# Side-chain swaps in a nanobody against a nucleotidyltransferase

Target nucleotidyltransferase: MKEDSVYLNHILDSIKNVFSDTKNFTLEKFLGNRQVKDAVTRNVEIIGEAVKRLSKETQQDYSDVPWQKIARTRDMLIHHYFDVDDQQLWKIVEDDLPKLKVSIEKILNKNI

Starting nanobody, numbered sequentially rather than by an antibody scheme: QVQLQESGGGLVQAGGSLRLSCAAAGRTSSIYAIGWFRQAPGKEREFVGTMNLDYDSTYYADSVKGRFIISRDNAKNTVYLQMNSLKPEDTAVYYCAALGFDEEDMTVSQYWGQGTQVTVSS

Structure prediction before any mutation:
Amino acid sequence: MKEDSVYLNHILDSIKNVFSDTKNFTLEKFLGNRQVKDAVTRNVEIIGEAVKRLSKETQQDYSDVPWQKIARTRDMLIHHYFDVDDQQLWKIVEDDLPKLKVSIEKILNKNI
Amino acid sequence: QVQLQESGGGLVQAGGSLRLSCAAAGRTSSIYAIGWFRQAPGKEREFVGTMNLDYDSTYYADSVKGRFIISRDNAKNTVYLQMNSLKPEDTAVYYCAALGFDEEDMTVSQYWGQGTQVTVSS
């Protein structure tokens, strides 16, 4: 759907922001930098919100992407009783976001 | 849609150990995080620790780190809090809590158990 392109581009832009903010970072640098941690957290929240707005058709057509897991990570981040492990947040940056970027680019190139 | 029930509380001497259980019923497949919280008389409820089921990771408050361990049964409907090297300041009502995710409307619900008393005597 045309609205899906908007949300897919929001996801892609937010991933690119995370990569820019964490460029040349190690885990140790990340753990010691509250501003970067806050920025990464905000962008992961934006990603999850955009995923929630994607059509069910797009989510089903690209079911290899863990859309529900991505969406509920956002909700985990905003619940004040359940803390997010900063090391796990870094693993999302290191491992999950690059895979997601590839998937989003593939979807956008197929003319949704 | 999710019901949580704690058990295993009781009286234990300082330095001892106790294992709490949190049994989940209902739409348990929706649960993606489980946490333990505690409340001493006249104090605010405080965070003890969480288990994130998406990443198989745990996180603990500094006051219990290294002494308390969260684990789950292979049956998948029960989460445990192993409490070791207990101190009188660990005396509290312990609550199990969970976050459930509805995949159809992508909403999160928070569920709480009724609590179980842990008393640590000197």
């Amino acid at each position: 759907m045309k609205e899906d392109s908007v949300y897919l581009n929001h996801i892609l832009d937010s991933i690119k922001n995370v990569f820019s903010d964490t460029k040349n970072f190690t885990l140790e640098k990340f753990l010691g930098n509250r501003q970067v941690k806050d920025a990464v957290t905000r962008n992961v929240e934006i990603i999850g919100e955009a995923v929630k707005r994607l059509s069910k058709e797009t989510q089903q057509d690209y079911s290899d992407v863990p859309w529900q897991k991505i969406a509920r990570t956002r909700d985990m981040l905003i619940h004040h009783y359940f803390d997010v492990d900063d090391q796990q947040l870094w693993k999302i940056v290191e491992d999950d976001l690059p895979k997601l970027k590839v998937s989003i680019e593939k979807i956008l190139n197929k003319n949704i | 849609q999710v019901q949580l029930q704690e058990s295993g509380g009781g009286l234990v001497q300082a330095g001892g150990s106790l294992r709490l259980s949190c049994a989940a019923a209902g739409r348990t497949s929706s649960i993606y995080a489980i946490g333990w919280f505690r409340q001493a008389p006249g104090k605010e409820r405080e965070f003890v620790g969480t288990m994130n089921l998406d990443y198989d990771s745990t996180y603990y408050a500094d006051s219990v780190k290294g002494r308390f361990i969260i684990s789950r049964d292979n049956a998948k409907n029960t989460v445990y809090l192993q409490m070791n090297s207990l101190k009188p300041e660990d005396t509290a009502v312990y609550y199990c809590a969970a976050l459930g995710f509805d995949e159809e409307d992508m909403t999160v619900s928070q569920y709480w158990g009724q609590g179980t008393q842990v008393t640590v005597s000197s």

All structures and outcomes here come from comparing computer-predicted interfaces, and none was measured.

## Mutant 1: Y59R

The CDR2 swap Y59R made no appreciable predicted difference and was not kept. Tyr59 had only grazed target Asp83, whereas arginine hydrogen-bonded to the backbone of target His80 and Tyr81. Binder Asn52 also replaced Ala33 against target Met76. New hydrogen bonds alone did not guarantee a better interface.

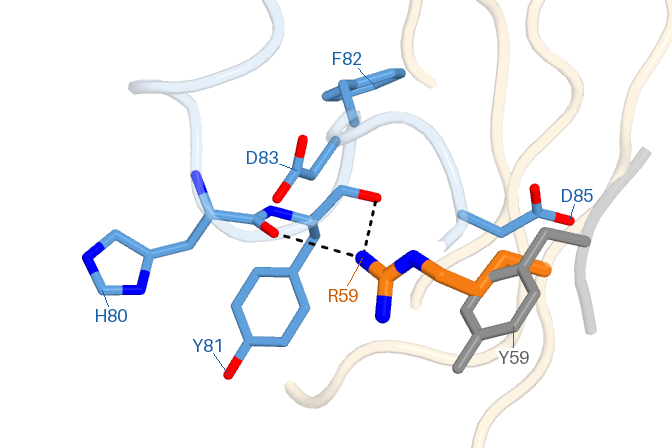
Y59R, with the old side chain gray, the new one orange, and target His80, Tyr81, Phe82, Asp83 and Asp85 blue. Dashes in these pictures mark polar contacts in a single prediction; the text counts only contacts that most of the models share.

## Mutant 2: L99R

L99R, in CDR3, brought a predicted loss. Leucine had rested against target Phe82, and the arginine mutant could not be placed reliably. A charged group was probably a poor substitute for a hydrocarbon beside that ring.

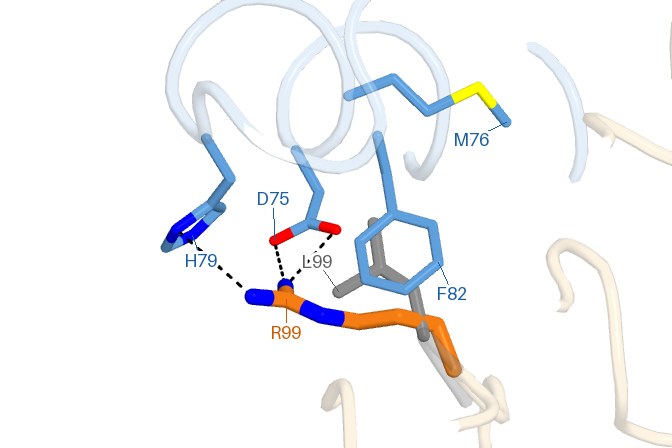
L99R beside target Asp75, Met76, His79 and Phe82.

## Mutant 3: M106Q

With M106Q in CDR3, the modelled interface deteriorated. Methionine had packed against target Lys52, Gln68 and Ala71, with a backbone hydrogen bond to that lysine. The mutant's contacts were uncertain, but glutamine is similar in length and more polar, so the site may prefer a nonpolar chain.

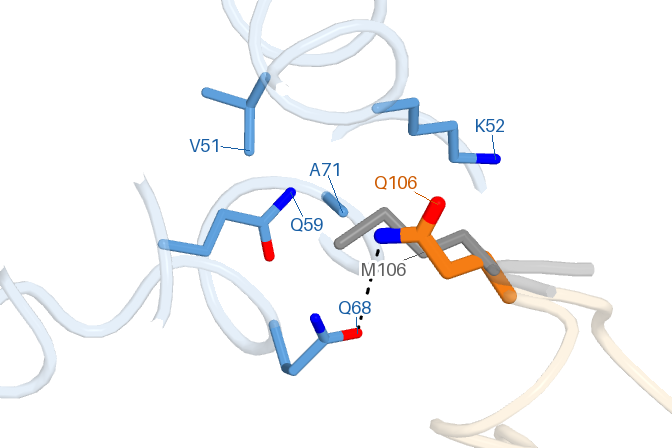
M106Q among target Val51, Lys52, Gln59, Gln68 and Ala71.

## Mutant 4: N52Y, Y59G and E104I

N52Y and Y59G in CDR2, together with E104I in CDR3, were expected to hurt. Binder Asn52 and Tyr59 had only brushed target Met76 and Asp83, respectively, while binder Glu104 made a backbone hydrogen bond to target Lys56. No dependable structure emerged, and the loss could not be assigned to one swap.

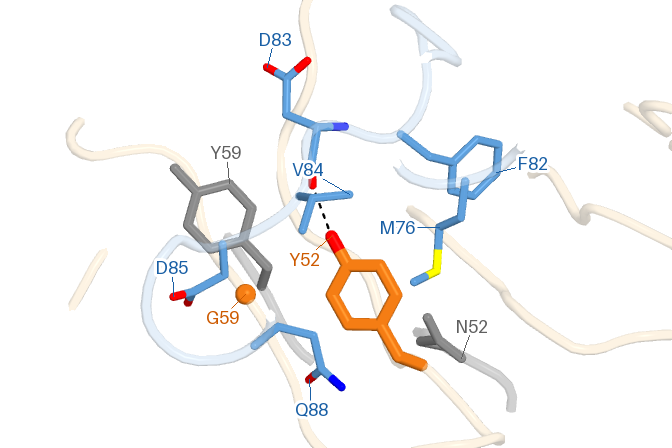
N52Y and Y59G near target Met76, Phe82, Asp83 and Val84.

## Mutant 5: I34Y, Y55G and Y59H

Combining I34Y in CDR1 with Y55G and Y59H in CDR2 gave a large predicted loss. Tyr55 had lain against target Lys69, Gln88 and Ile92, whereas binder Ile34 and Tyr59 made only marginal contact. Removing the Tyr55 ring was a plausible cause, though it was not tested alone and the mutant's placement was unresolved.

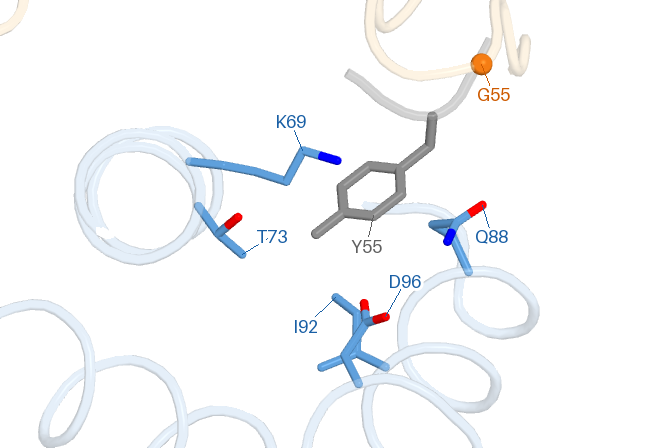
Y55G laid onto the parent's pose, with target Lys69, Thr73, Gln88 and Ile92.

## Mutant 6: A33L, Y59E and F101T

After A33L, Y59E and F101T, one in each CDR, the modelled interface deteriorated sharply. Binder Ala33 had contacted target Met76 and Phe82, and binder Phe101 had covered target Gln68 and Arg72. Without a trustworthy new structure, several explanations stayed open: crowding by leucine, repulsion between glutamate and target Asp83, or loss of the ring at 101.

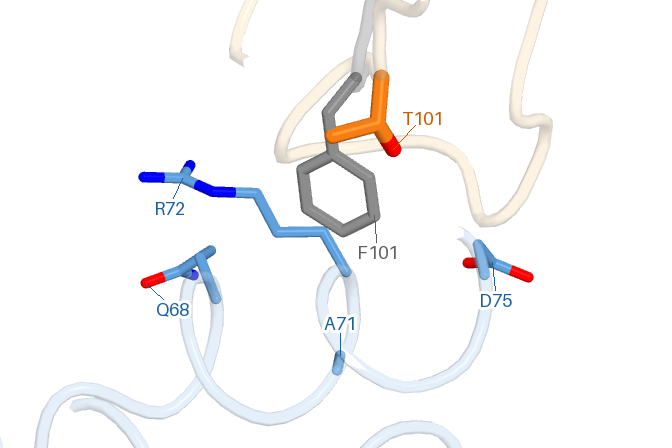
F101T laid onto the parent's pose, with target Gln68, Ala71, Arg72 and Asp75.

## Mutant 7: Y32H, A33H and T58A

Y32H and A33H in CDR1, with T58A in CDR2, produced a predicted loss. Tyr32 had packed against target Arg72 and Met76, Ala33 against target Met76 and Phe82, and Thr58 had scarcely reached target Asp85. Two polar histidines may have suited this largely hydrophobic patch poorly, but their positions could not be established.

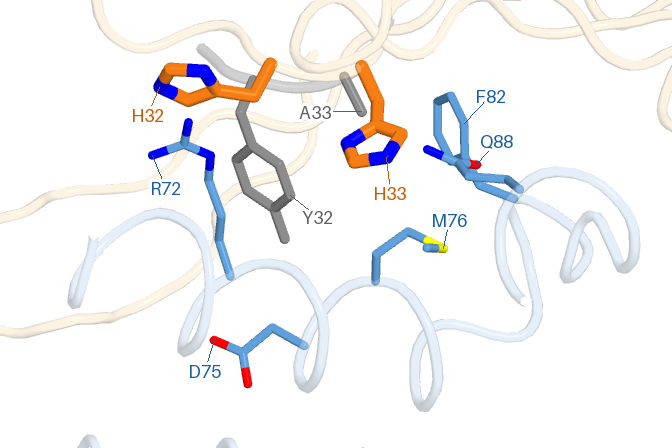
A33H and Y32H near target Arg72, Asp75, Met76 and Phe82.

## Mutant 8: Y32F, N52L and F101D

Y32F, N52L and F101D, spanning the three CDRs, produced a predicted gain, and this mutant replaced the starting design as the parent sequence. Phe32 kept tyrosine's contacts with target Arg72 and Met76. Leu52 packed against target Met76 and Val84, where asparagine had hardly made contact. Asp101 exchanged aromatic packing for a hydrogen bond to target Gln68 and a salt bridge with target Arg72, against which it still lay.

Elsewhere, binder Ala33 lost target Met76, and binder Glu103 lost target Gln68. This result alone could not show which swaps had helped.

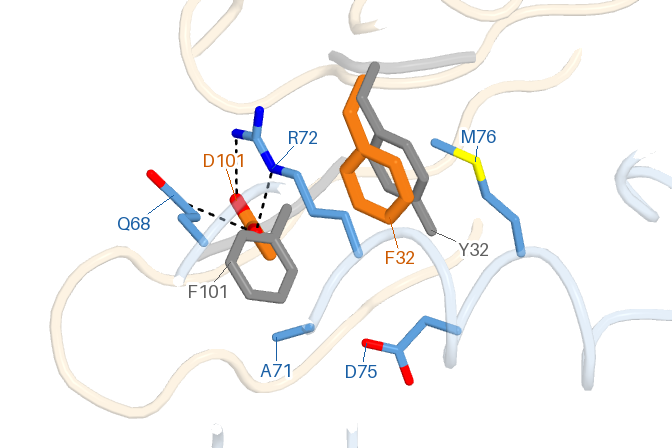
F101D and Y32F beside target Gln68, Arg72, Asp75 and Met76.

## Mutant 9: M106F

M106F was expected to hurt badly. In the new parent sequence, this CDR3 methionine leaned on target Lys52, and no convincing placement was found with phenylalanine. Taken with M106Q, this suggested that the site needed methionine's slender, flexible shape as well as its nonpolar character.

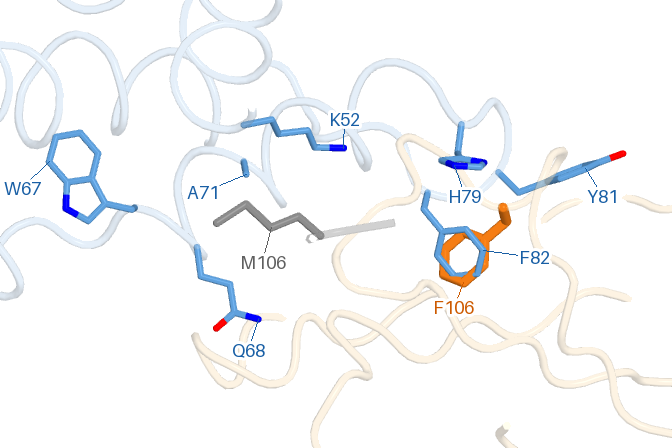
M106F laid onto the parent's pose, with target Lys52, Trp67, Gln68 and Ala71.

## Mutant 10: S30G, D54T and D101N

S30G, D54T and D101N together led to a large predicted loss. Ser30 in CDR1 had only skimmed target Arg72, but Asp54 in CDR2 and Asp101 in CDR3 both formed salt bridges with it. The mutant's geometry was uncertain. Removing both negative partners of that arginine may have been costly, although neither was isolated here.

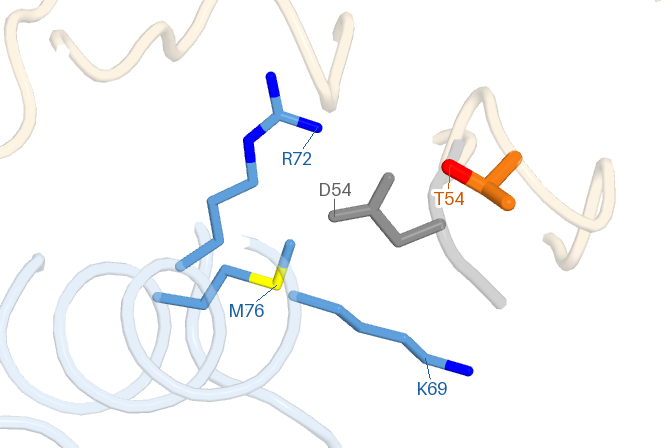
D54T laid onto the parent's pose, with target Lys69, Arg72 and Met76.

## Mutant 11: Y55Q, M106D and V108Y

With Y55Q in CDR2 and M106D and V108Y in CDR3, the modelled interface deteriorated severely. Binder Tyr55 had hydrogen-bonded to target Thr73 while packing against target Lys69, Gln88 and Ile92. Binder Met106 and Val108 had contacted target Lys52 and Asp75, respectively. The new contacts could not be read, and the lost ring, the added charge or the added bulk could each have mattered.

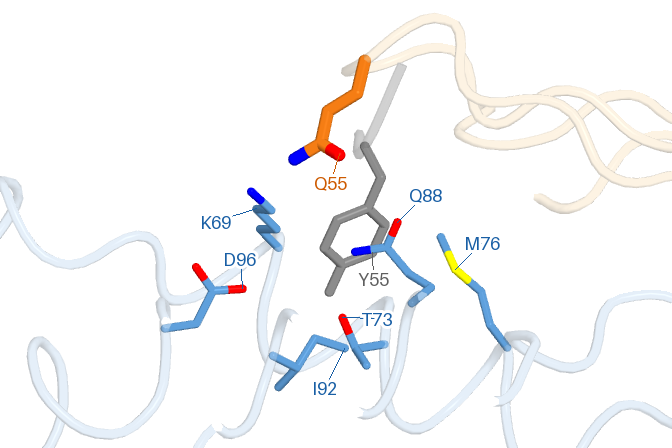
Y55Q laid onto the parent's pose, with target Lys69, Thr73, Gln88 and Ile92.

## Mutant 12: Y59R

Y59R, made this time on top of mutant 8, was expected to help and entered the parent sequence. Here Tyr59 had hydrogen-bonded to the backbone of target Asp83 and touched target Asp85. Arginine kept both contacts and added hydrogen bonds to the backbone of target His80 and Tyr81, while binder framework residue Phe47 met target Tyr81.

Arginine's long reach and multiple donors suit a loop's exposed carbonyls. Since the same swap had been neutral in mutant 1, its value apparently depended on the surrounding sequence.

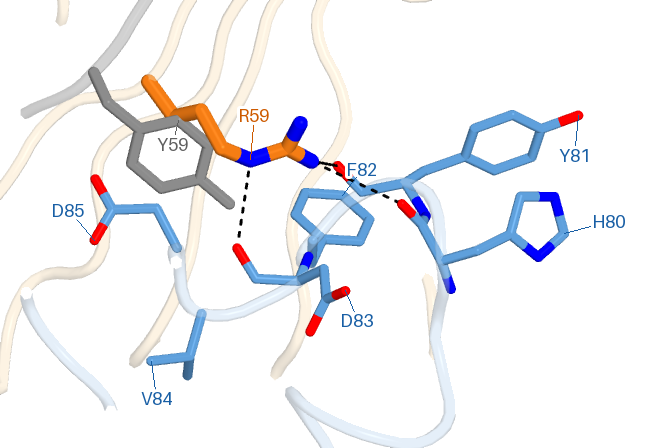
Y59R beside the target segment from His80 to Asp85.

## Mutant 13: F32E

The CDR1 swap F32E caused a large predicted loss. Phenylalanine had lain across target Arg72 and Met76, and the glutamate mutant had no reliable binding geometry. Although glutamate can pair with arginine, it probably could not replace the ring's broad nonpolar surface.

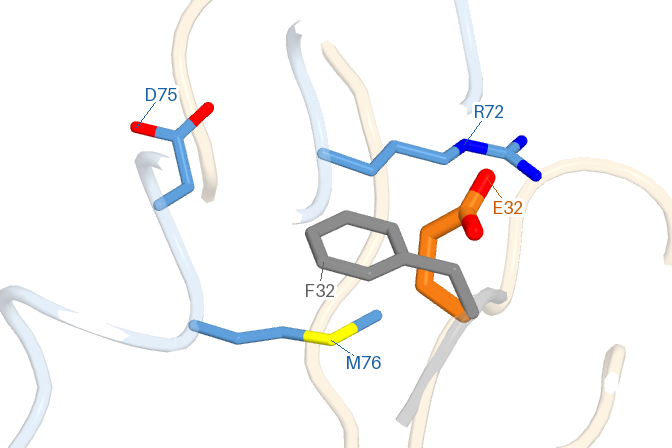
F32E laid onto the parent's pose, with target Arg72, Asp75 and Met76.

## Mutant 14: S30T

S30T left the modelled interface about as good as before and was not carried forward. Serine and threonine alike made only glancing contact with target Arg72, consistent with a peripheral CDR1 position. Binder Arg59 lost its contacts with target Asp83 and Asp85 at no evident cost.

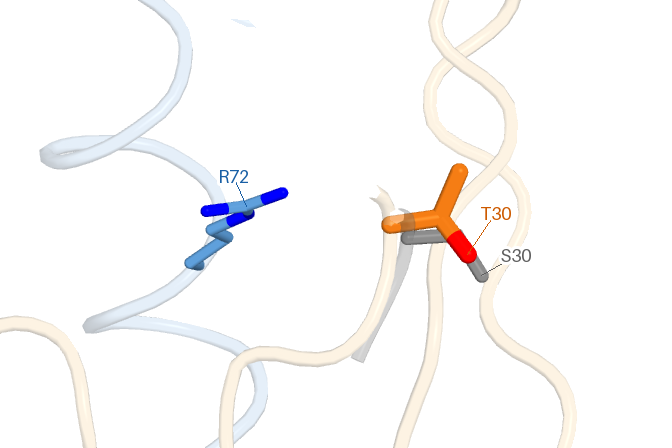
S30T near target Arg72.

## Mutant 15: Y55Q, A98Y and L99H

Y55Q, joined by A98Y and L99H in CDR3, was expected to hurt greatly. Binder Tyr55 had by now added target Met76 to its contacts. Binder Leu99 sat against target His79 and Phe82, and its neighbour Ala98 just reached that phenylalanine. The mutant could not be positioned with confidence, but making two packing residues more polar, or enlarging the alanine, could explain the loss.

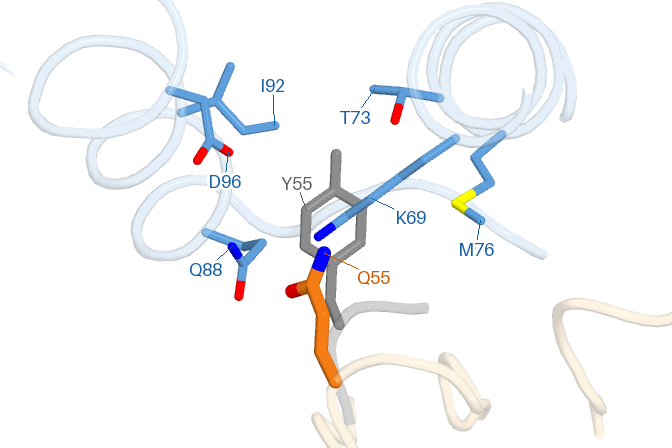
Y55Q laid onto the parent's pose, with target Lys69, Thr73, Met76, Gln88 and Ile92.

## Mutant 16: Y55F, D101F and M106N

Y55F, D101F and M106N resulted in a large predicted loss. The first swap removed the hydroxyl suited to bonding with target Thr73, the second removed a salt bridge with target Arg72, and the third shortened the chain resting on target Lys52 and made it polar. What replaced those contacts was unclear, and this mutant alone could not separate the effects.

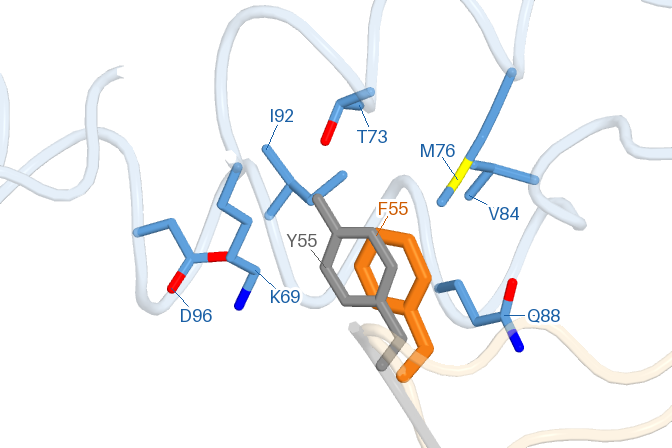
Y55F among target Lys69, Thr73, Met76, Gln88 and Ile92.

## Mutant 17: F32L

Under F32L, the modelled interface deteriorated steeply. The ring that had contacted target Arg72 and Met76 was gone, and leucine's placement was doubtful. Hydrophobicity alone thus seemed insufficient at binder position 32, where the broad, flat ring shared by tyrosine and phenylalanine probably mattered.

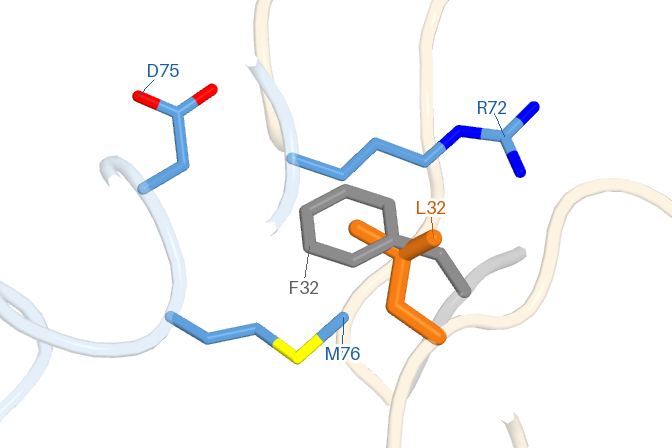
F32L beside target Arg72, Asp75 and Met76.

## Mutant 18: L52N

L52N restored the original CDR2 residue and gave a predicted loss. Leucine had contacted target Met76 and Val84, whereas asparagine kept only Met76. Binder Tyr55 also lost its hydrogen bond to target Thr73, although binder Ala33 regained target Met76. This reversal isolated one swap from mutant 8 and supported keeping Leu52, probably because it spanned two hydrophobic side chains.

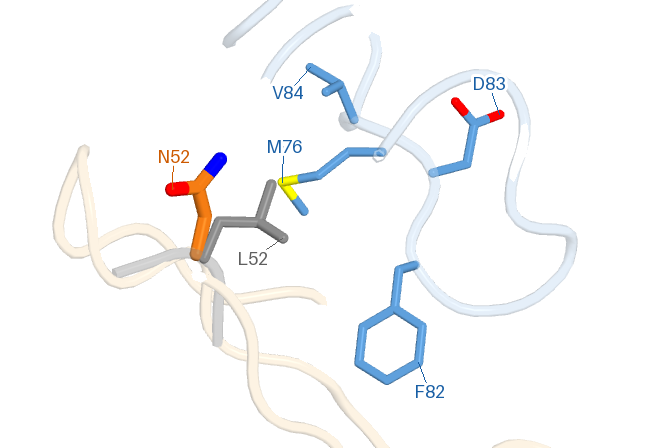
L52N near target Met76, Phe82, Asp83 and Val84.

## Mutant 19: D101F

D101F restored the original CDR3 residue, and the modelled interface improved, so the swap was kept. Aspartate's hydrogen bond to target Gln68 and salt bridge with target Arg72 gave way to ring packing against both. Binder Phe47 shifted from target Tyr81 to Phe82 and Asp83, and binder Tyr55 settled against target Thr73. Binder Phe32 and Phe37 lost target Met76 and Tyr81, respectively.

With binder Asp54 already pairing with target Arg72, a ring may have been worth more than a second charge. Mutant 8 had therefore probably gained despite F101D, and the loss in mutant 16 pointed to Y55F, M106N or the swaps in combination.

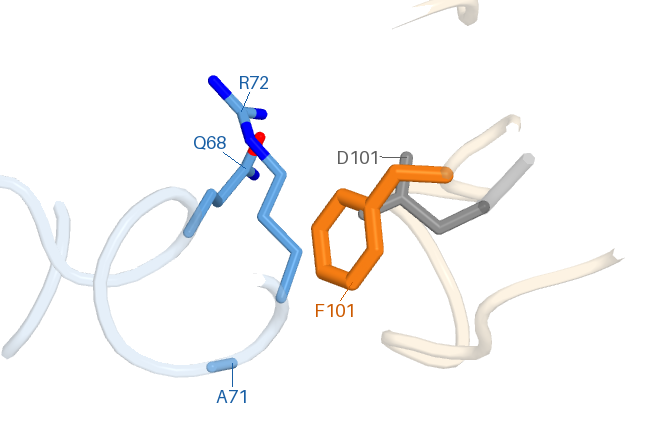
D101F beside target Gln68, Ala71 and Arg72.

## The final design: Y32F, N52L and Y59R

Mutant 19 was the best design overall, with a large predicted gain over the start and a confidently modelled interface.

Final sequence: QVQLQESGGGLVQAGGSLRLSCAAAGRTSSIFAIGWFRQAPGKEREFVGTMLLDYDSTRYADSVKGRFIISRDNAKNTVYLQMNSLKPEDTAVYYCAALGFDEEDMTVSQYWGQGTQVTVSS

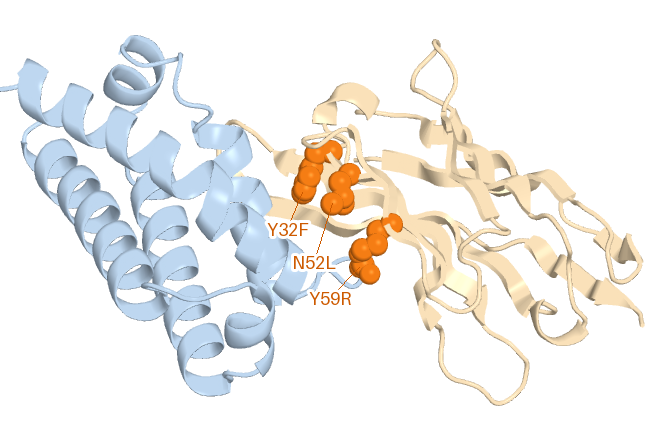
The whole final complex, with the target pale blue, the binder pale orange, and the side chains changed by Y32F, N52L and Y59R as orange spheres.

## What this target wants from a binder

The predictions favored a largely nonpolar cover for target Phe82 and Met76. Binder Ala33, Phe37, Phe47, Thr50, Ala97 and Leu99 surrounded the former, and binder Leu52 and Leu99 met the latter. Alongside, the models preferred arginine at binder position 59 once the swaps of mutant 8 were present. It ended up hydrogen-bonding to the backbone of target Phe82 and Asp83 and forming a salt bridge with that aspartate.

Around target Arg72, the predictions favored aromatic rings at binder positions 32 and 101, with binder Asp54 supplying the opposite charge. Phenylalanine was never separately shown to beat tyrosine at 32. Flexible methionine was preferred at binder position 106, against target Lys52, Gln68 and Ala71. Binder Tyr55, against target Lys69 and Thr73, also looked worth preserving, although it and Asp54 were only ever changed in combinations.

The predictions argued against arginine at binder position 99, asparagine at 52, glutamate or leucine at 32, and glutamine or phenylalanine at 106. Overall, they favored keeping well-fitted nonpolar packing, even where a charged replacement offered an extra salt bridge.